Researcher: The target is a gamma-glutamylcyclotransferase family protein from Seleniivibrio.

Target sequence: MKKIFVYGSLMSGLDTDGNMNGAKLVHADCRTLHKYAMYIYEDYPFIFEGRSNYQIKGELYEVPADVLKHLDAYEGDFYFRKLAEIECGEETVSAFVYFGRGHFFGMKEVKGGDYRAFRGKDGN

Starting minibinder: MTLIQKKVYIVWQRFMDVISGEKPFEELADALVDALDEIANNREFSREERRRAARRILDVMPDIIAGVAPEHRGRVEELNRRAQRIMRELQ

Computed backbone of the complex, before any changes:
Amino acid sequence: MKKIFVYGSLMSGLDTDGNMNGAKLVHADCRTLHKYAMYIYEDYPFIFEGRSNYQIKGELYEVPADVLKHLDAYEGDFYFRKLAEIECGEETVSAFVYFGRGHFFGMKEVKGGDYRAFRGKDGN
Amino acid sequence: MTLIQKKVYIVWQRFMDVISGEKPFEELADALVDALDEIANNREFSREERRRAARRILDVMPDIIAGVAPEHRGRVEELNRRAQRIMRELQ
Repeated sequence: MKKIFVYGSLMSGLDTDGNMNGAKLVHADCRTLHKYAMYIYEDYPFIFEGRSNYQIKGELYEVPADVLKHLDAYEGDFYFRKLAEIECGEETVSAFVYFGRGHFFGMKEVKGGDYRAFRGKDGN
Repeated sequence: MTLIQKKVYIVWQRFMDVISGEKPFEELADALVDALDEIANNREFSREERRRAARRILDVMPDIIAGVAPEHRGRVEELNRRAQRIMRELQ
């Protein structure tokens, strides 16, 4: 089992395609320890290390190896996976996070790094 | 992402790669041709989806024309005219 932090379409209630089937939700209210920047392309969020704007809000899961392989294929060439520190209540844990490859050119910023709130407030 | 969404995304990335000096202009030109071919010819996508993709290409063309080296501007302007023609045909 590997720990993964998700901040976009893979979160609970948003994963309509079942990409997280077989994963175990460990903590629903987490954030990255370090600050990043979140941008959106075609409703797909990307976080980038080059700007330290805010902590990214998301969820912590444990995934078996086959689910992790599926997620790597699902995220494709547009993301890469690395370890980052995640705050979950009073604890900080190391978990995998998918970061955007390349540039945020043409993308709109999700201010505050909270994709769930962004989707709820925007209504469209 | 759909195939069309991916190809438009790649155009945006290649433009940044070219102006940063990381990739040659030909990779941007190839990405533009590939995206425009897909938009023009893939009837598995709705006219509205294809039109939306064409609009995204057209929206960044002024930046691309302004940003590429002068020797490449004529090629980009040709591709811009092609994008405009595709958009008109999708109306």

Modeller: None of these binders has been made or tested, so every structure and outcome here is a prediction.

Researcher: The first variant has glutamate in place of the binder's Lys6 and tryptophan in place of Asp17, both in helix 1. Lys6 rests on the target's Phe78, and Asp17 hydrogen-bonds to its His103. What happens?

Modeller: It comes out behind the starting design in the prediction, with no reliable binding pose. The charge reversal or the bulky ring could be responsible.

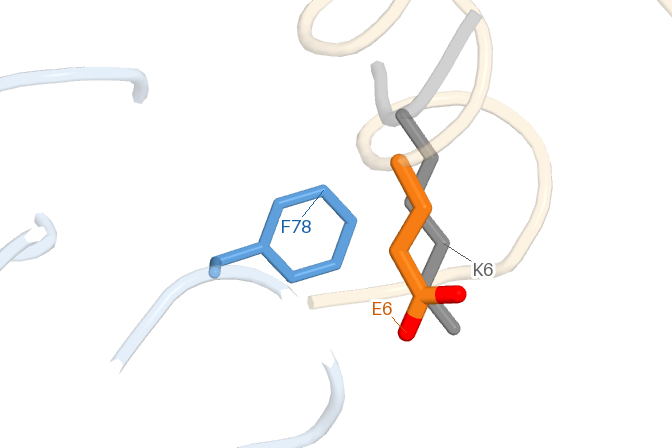
Glutamate in place of Lys6 near Phe78, with the old side chain gray, the new one orange and target residues blue. Each close-up shows one of several predicted models, with close polar atoms joined by dashes; the text goes by what most predictions agree on, which may be fewer bonds.

Researcher: What about serine in place of Asp17, the partner of His103, on its own?

Modeller: That also falls behind, and its placement is uncertain. Serine may be too short to keep the hydrogen bond.

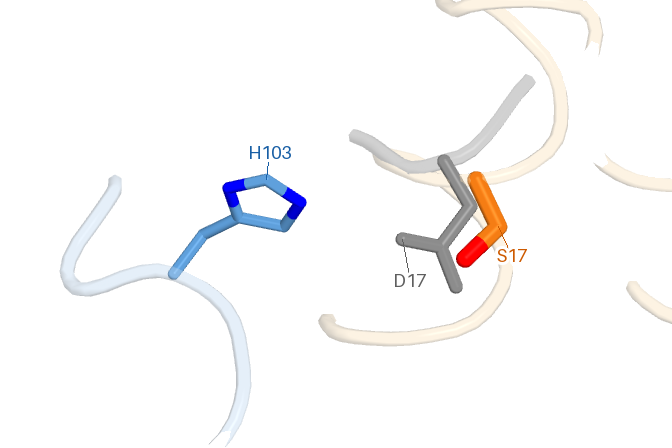
Serine in place of Asp17, with the target's His103.

Researcher: In helix 3, the binder's Arg52 forms a salt bridge with the target's Glu42. How does phenylalanine do there?

Modeller: The prediction puts it behind, without a trustworthy pose. An uncharged ring cannot pair with a carboxylate, which is the likely cost.

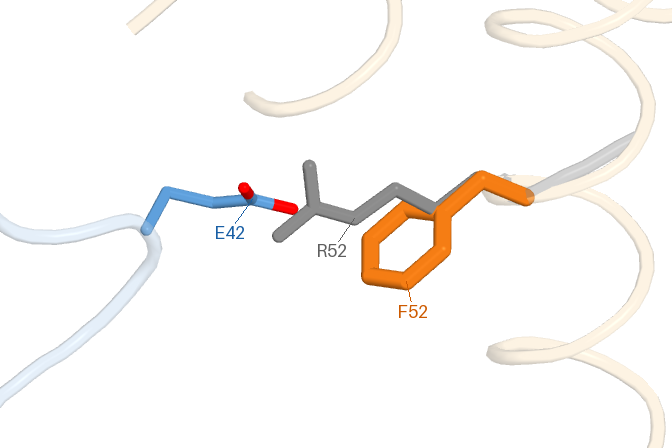
Phenylalanine in place of Arg52, laid onto the earlier design's pose beside the target's Glu42.

Researcher: Tyr9 in helix 1 touches the target's Tyr41, Phe46, Phe78 and Met107, and makes a backbone hydrogen bond to Tyr41. Suppose histidine takes its place?

Modeller: It comes out behind, and no convincing complex emerges. Histidine is probably too polar for this largely hydrophobic patch.

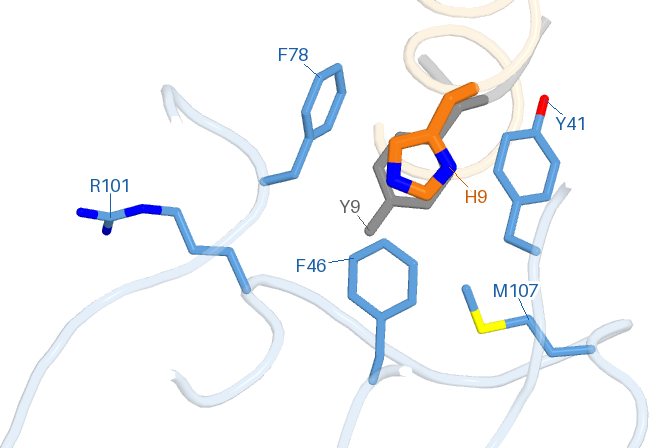
Histidine in place of Tyr9, with the target's Tyr41, Phe46, Phe78, Arg101 and Met107.

Researcher: Take leucine in place of Val60 with glutamate in place of Asp63, in helix 3. Val60 sits against the target's Phe105, which Asp63 only grazes.

Modeller: The pair lands behind, with no dependable pose. Both side chains grow, so crowding is possible, but neither can be singled out.

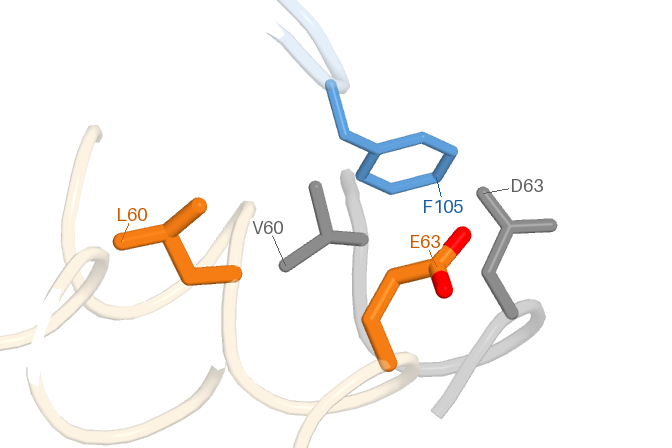
Leucine in place of Val60 and glutamate in place of Asp63, with the target's Phe105.

Researcher: And phenylalanine alone in place of Val60, against the same Phe105?

Modeller: Behind in the prediction, again with an unresolved placement. Together with the leucine variant, that suggests little room for anything larger than valine.

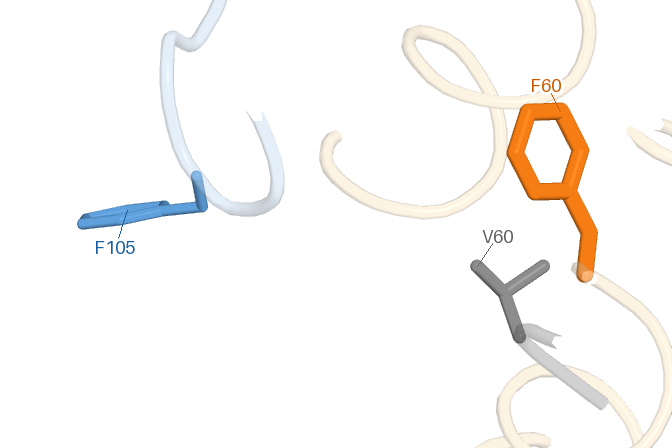
Phenylalanine in place of Val60, with the target's Phe105.

Researcher: What about histidine in place of Gln5 and leucine in place of Ile10? Gln5 lies against the target's Glu42, hydrogen-bonds to it, and has a backbone hydrogen bond to Tyr41. Ile10 just brushes Phe78.

Modeller: This variant comes out behind and cannot be placed with confidence, so the starting design remains the current lead. Disturbing Gln5's bonds is one possibility, though the substitutions are not separated.

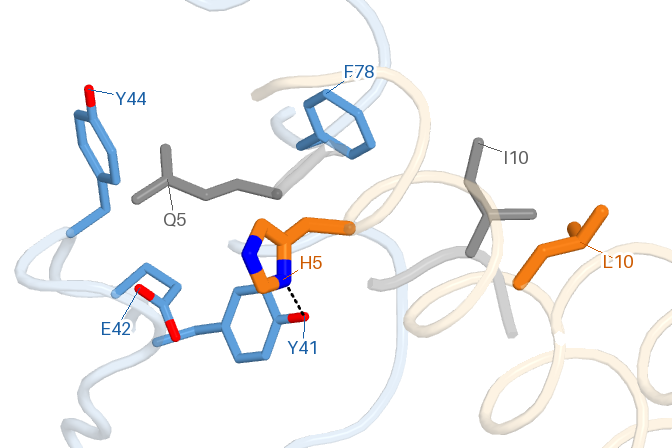
Histidine in place of Gln5 and leucine in place of Ile10, with the target's Tyr41, Glu42, Tyr44 and Phe78.

Researcher: Trp12 in helix 1 meets the target's Tyr41, Phe105 and Gly106. What does phenylalanine in its place do?

Modeller: It comes out far ahead in the prediction and becomes the current lead. Phe12 keeps the same partners, while the binder's Met1 gains the target's Phe46 and Gln13 stops leaning on His103. The contacts hardly explain so large a gain, but the smaller ring may seat more easily between the target's aromatics.

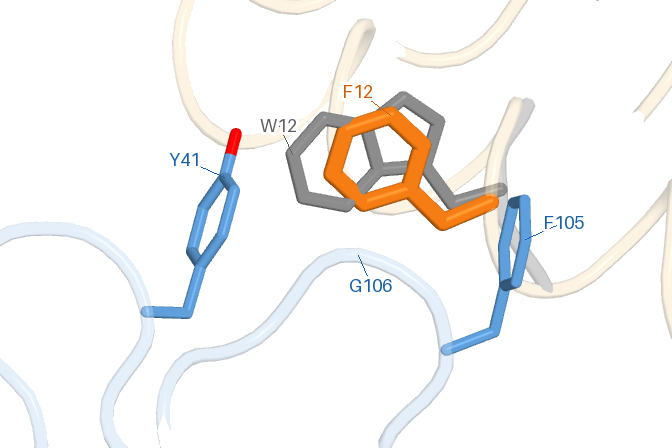
Phenylalanine in place of Trp12, with the target's Tyr41, Phe105 and Gly106.

Researcher: With Phe12 carried forward, how about tyrosine in place of Met16? That helix 1 methionine lies across the target's His103 and Phe105.

Modeller: It falls behind the current lead. Tyr16 retains His103 but loses Phe105, so a rigid ring apparently cannot span them as flexible methionine does.

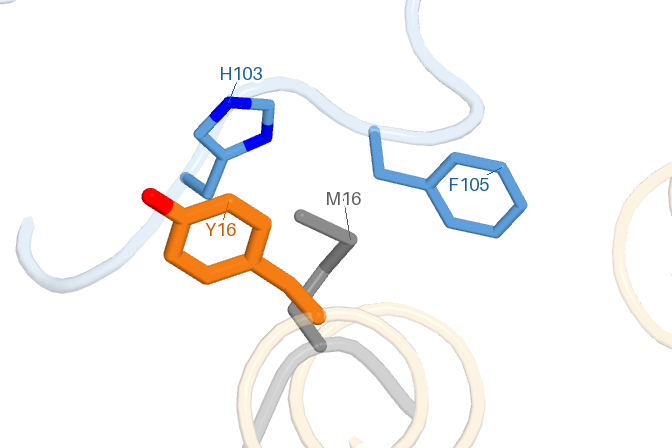
Tyrosine in place of Met16, with the target's His103 and Phe105.

Researcher: And glycine in place of Met16, removing the side chain that touches those residues?

Modeller: That comes out behind too. Gly16 scarcely reaches His103 and leaves Phe105. The binder's Gln13 now rests on His103 and Asp17 hydrogen-bonds to it, but that seems not to replace the lost packing. Glycine also tends to weaken helices.

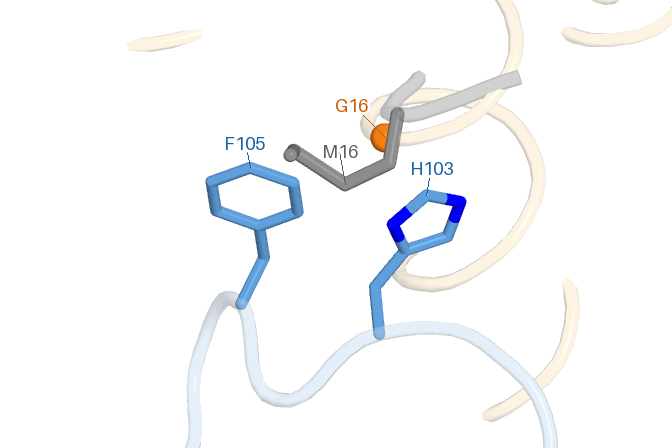
Glycine in place of Met16, with the target's His103 and Phe105.

Researcher: Consider tyrosine in place of Gln13 with leucine in place of Phe15, in helix 1. Gln13 touches the target's Gly102 and hydrogen-bonds to the backbone of His103, while Phe15 sits against Phe105.

Modeller: The prediction leaves it far behind, with no credible pose. A polar link and an aromatic pairing are altered together, and either could matter.

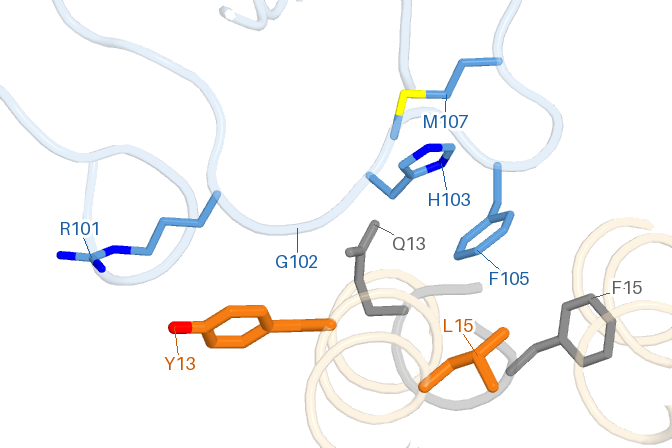
Tyrosine in place of Gln13 and leucine in place of Phe15, with the target's Arg101, Gly102, His103, Phe105 and Met107.

Researcher: What about glutamate in place of Asp17 and asparagine in place of Arg56? In the current lead, Asp17 has no stable target contact. Arg56, in helix 3, lies along the target's Glu42 and forms a salt bridge with it.

Modeller: This one comes out ahead, and both substitutions enter the current lead. Asn56 hydrogen-bonds to Glu42, while Glu17 has no lasting partner. The binder's Arg52 now lies against Glu42 and Ile64 reaches Phe105, though Tyr9 loses its backbone hydrogen bond to Tyr41. The shorter asparagine may let helix 3 settle closer, and glutamate suits helices better than aspartate, but the credit cannot be divided.

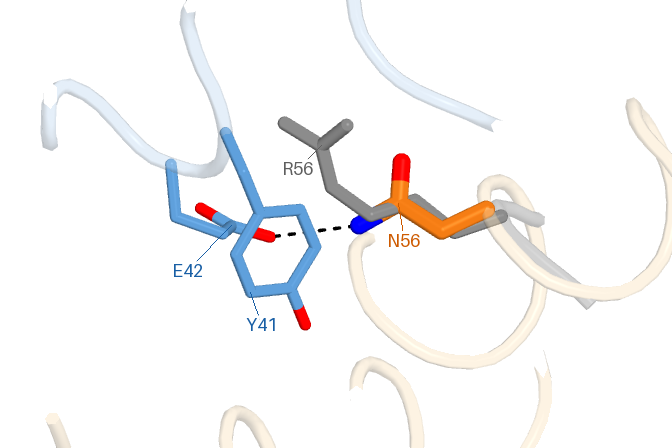
Asparagine in place of Arg56, with the target's Tyr41 and Glu42.

Researcher: Met16 still touches His103 and Phe105 on this background. How does glycine in its place fare now?

Modeller: It comes out far behind. Gly16 only skims those residues, and the binder's Ile64 loses Phe105. No new contacts to His103 compensate this time, which may explain the larger drop.

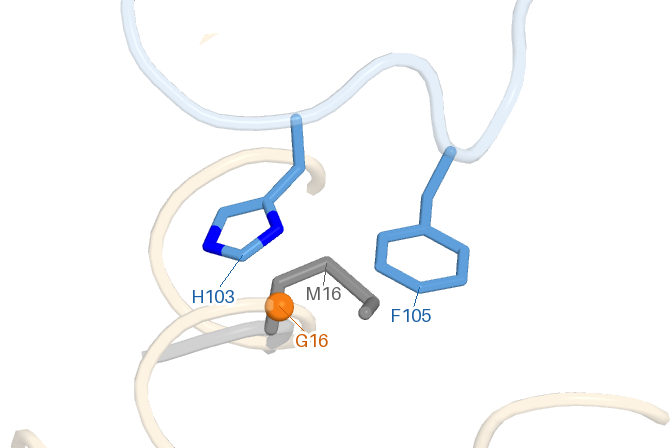
Glycine in place of Met16 on the Glu17 and Asn56 background, with the target's His103 and Phe105.

Researcher: What if methionine takes the place of Phe15, against the target's Phe105?

Modeller: The variant ends up far behind. Met15 still touches Phe105, but the binder's Phe12 and Ile64 lose it, and Met1 loses Phe46. Tyr9 regains its backbone bond to Tyr41 and Gln13 meets Gly102, to little apparent benefit. The Phe15 ring probably organizes the packing around Phe105.

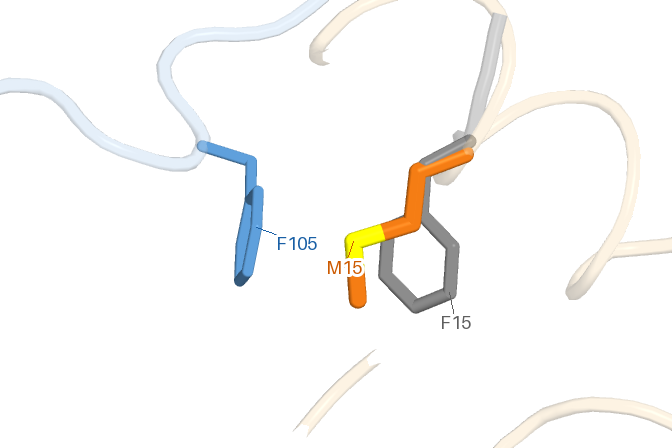
Methionine in place of Phe15, with the target's Phe105.

Researcher: And isoleucine in place of Phe15, at that same contact?

Modeller: Also far behind in the prediction. Ile15 reaches Phe105 and Tyr9 recovers its backbone bond, but Ile64 comes off Phe105 and Arg52 no longer lies against Glu42. Hydrophobicity alone seems insufficient without the flat ring.

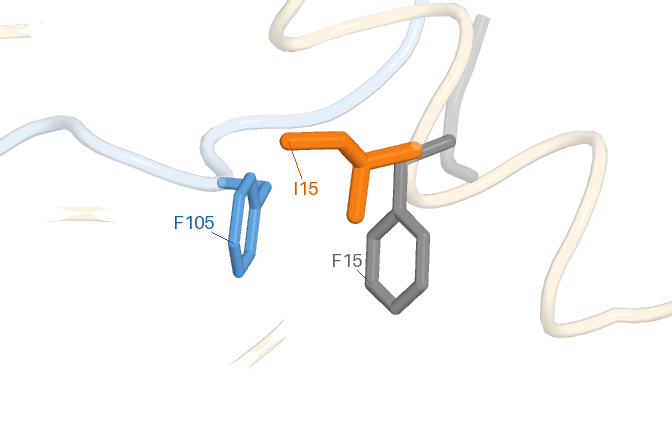
Isoleucine in place of Phe15, with the target's Phe105.

Researcher: The binder's Tyr9 now touches Tyr41, Phe46, Phe78 and Met107, and hydrogen-bonds to the backbone of the target's Arg101. What does glutamine in its place give?

Modeller: A variant that comes out behind. Gln9 keeps only Tyr41 and Phe78, although the binder's Ile10 gains Phe78. As with histidine, a polar group probably sits poorly among these rings.

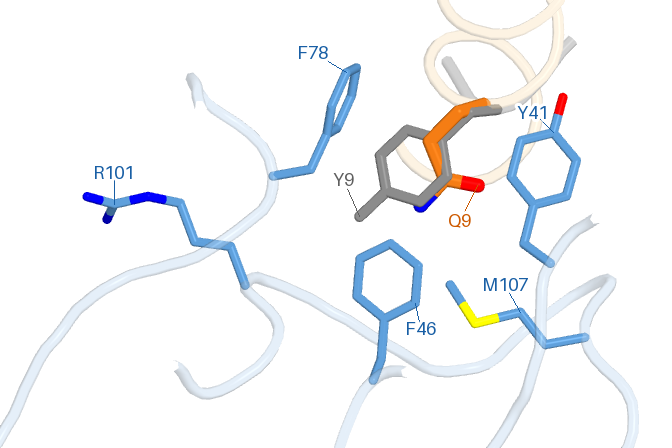
Glutamine in place of Tyr9, with the target's Tyr41, Phe46, Phe78, Arg101 and Met107.

Researcher: How about tyrosine in place of Gln5, which rests on the target's Glu42 and has a backbone hydrogen bond to Tyr41?

Modeller: The prediction places it behind. Tyr5 preserves those contacts and adds packing against Tyr41, but the binder's Val8 loses Tyr41, Met1 loses Phe46, and Arg52 stops lying against Glu42. The ring seems to gain its contact by displacing neighbors.

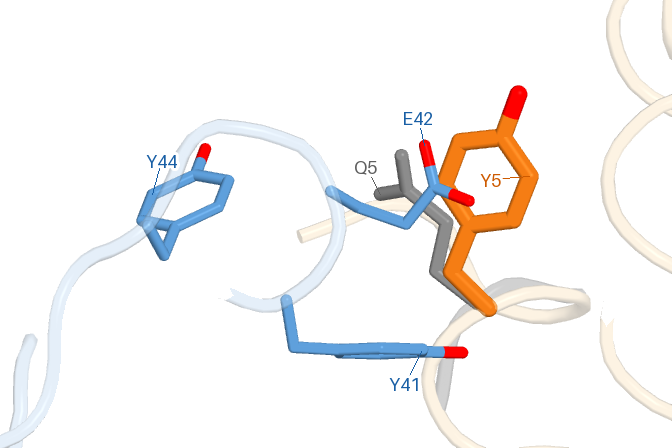
Tyrosine in place of Gln5, with the target's Tyr41, Glu42 and Tyr44.

Researcher: Take glycine in place of Gln13 with tyrosine in place of Phe15. Gln13 bonds to the target's His103 backbone, and Phe15 meets Phe105.

Modeller: Together they come out far behind. Gly13 has no persistent target contact, Tyr15 stays on Phe105, and the binder's Met1 loses Phe46. The missing hydrogen bond, a glycine within the helix or the added hydroxyl could each contribute.

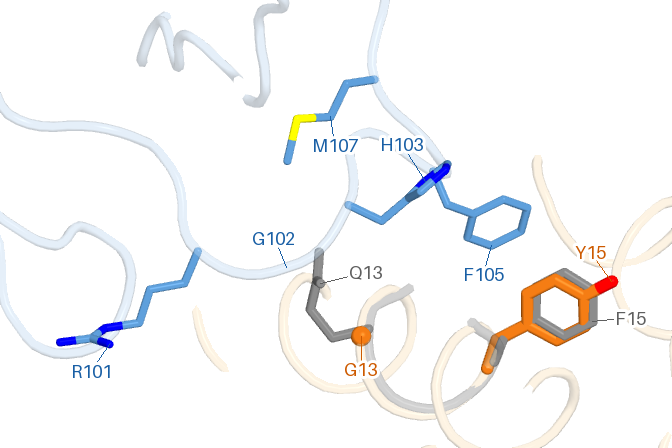
Glycine in place of Gln13 and tyrosine in place of Phe15, with the target's Arg101, Gly102, His103, Phe105 and Met107.

Researcher: What about leucine in place of Tyr9, which touches Tyr41, Phe46, Phe78 and Met107 and bonds to the Arg101 backbone?

Modeller: It comes out ahead in the prediction and becomes the current lead. Leu9 touches only Tyr41 and Phe78. The binder's Ile10 and Gln13 both gain Phe78, and Gln13 gives up its bond to His103. Glutamine has the same partners at position 9 yet falls behind, so the benefit likely comes from a compact, nonpolar side chain.

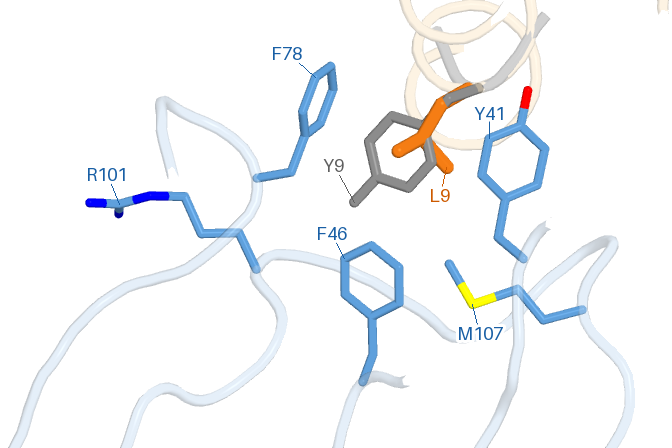
Leucine in place of Tyr9, with the target's Tyr41, Phe46, Phe78, Arg101 and Met107.

Researcher: Which design is best overall?

Modeller: The one carrying Leu9, Phe12, Glu17 and Asn56. It comes out far ahead of the start, with a confidently predicted interface.

Final sequence: MTLIQKKVLIVFQRFMEVISGEKPFEELADALVDALDEIANNREFSREERRRAARNILDVMPDIIAGVAPEHRGRVEELNRRAQRIMRELQ

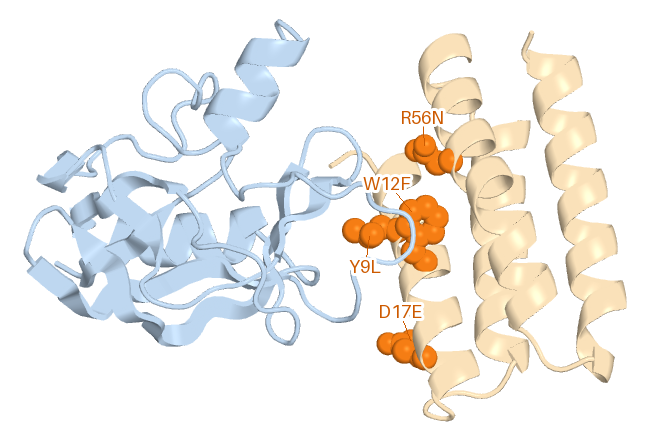
The whole final complex, with the target pale blue, the binder pale orange and side chains that differ from the start as orange spheres.

Researcher: What does this target want from a binder?

Modeller: The predictions favor well-fitted hydrophobic packing around its exposed aromatics. On the binder, that means leucine at 9 against the target's Tyr41 and Phe78, and phenylalanine at 12 between Tyr41 and Phe105. Phe105 is further enclosed by a phenylalanine ring at 15, a flexible methionine at 16 and a small valine at 60, with Asp63 and Ile64 alongside. The binder's Met1 covers the target's Tyr41, Tyr44, Phe46 and Phe78, though no variant probes it.

The target's Glu42 suits polar partners: glutamine at 5, arginine at 52 and asparagine at 56, the last supported only in combination with Glu17. The predictions disfavor histidine or glutamine at 9, aliphatic replacements for Phe15, glycine or tyrosine at 16, and bulky rings at 5, 52 or 60. At positions 9 and 12, a smaller hydrophobic side chain does better than the original, so fit appears to matter more than size.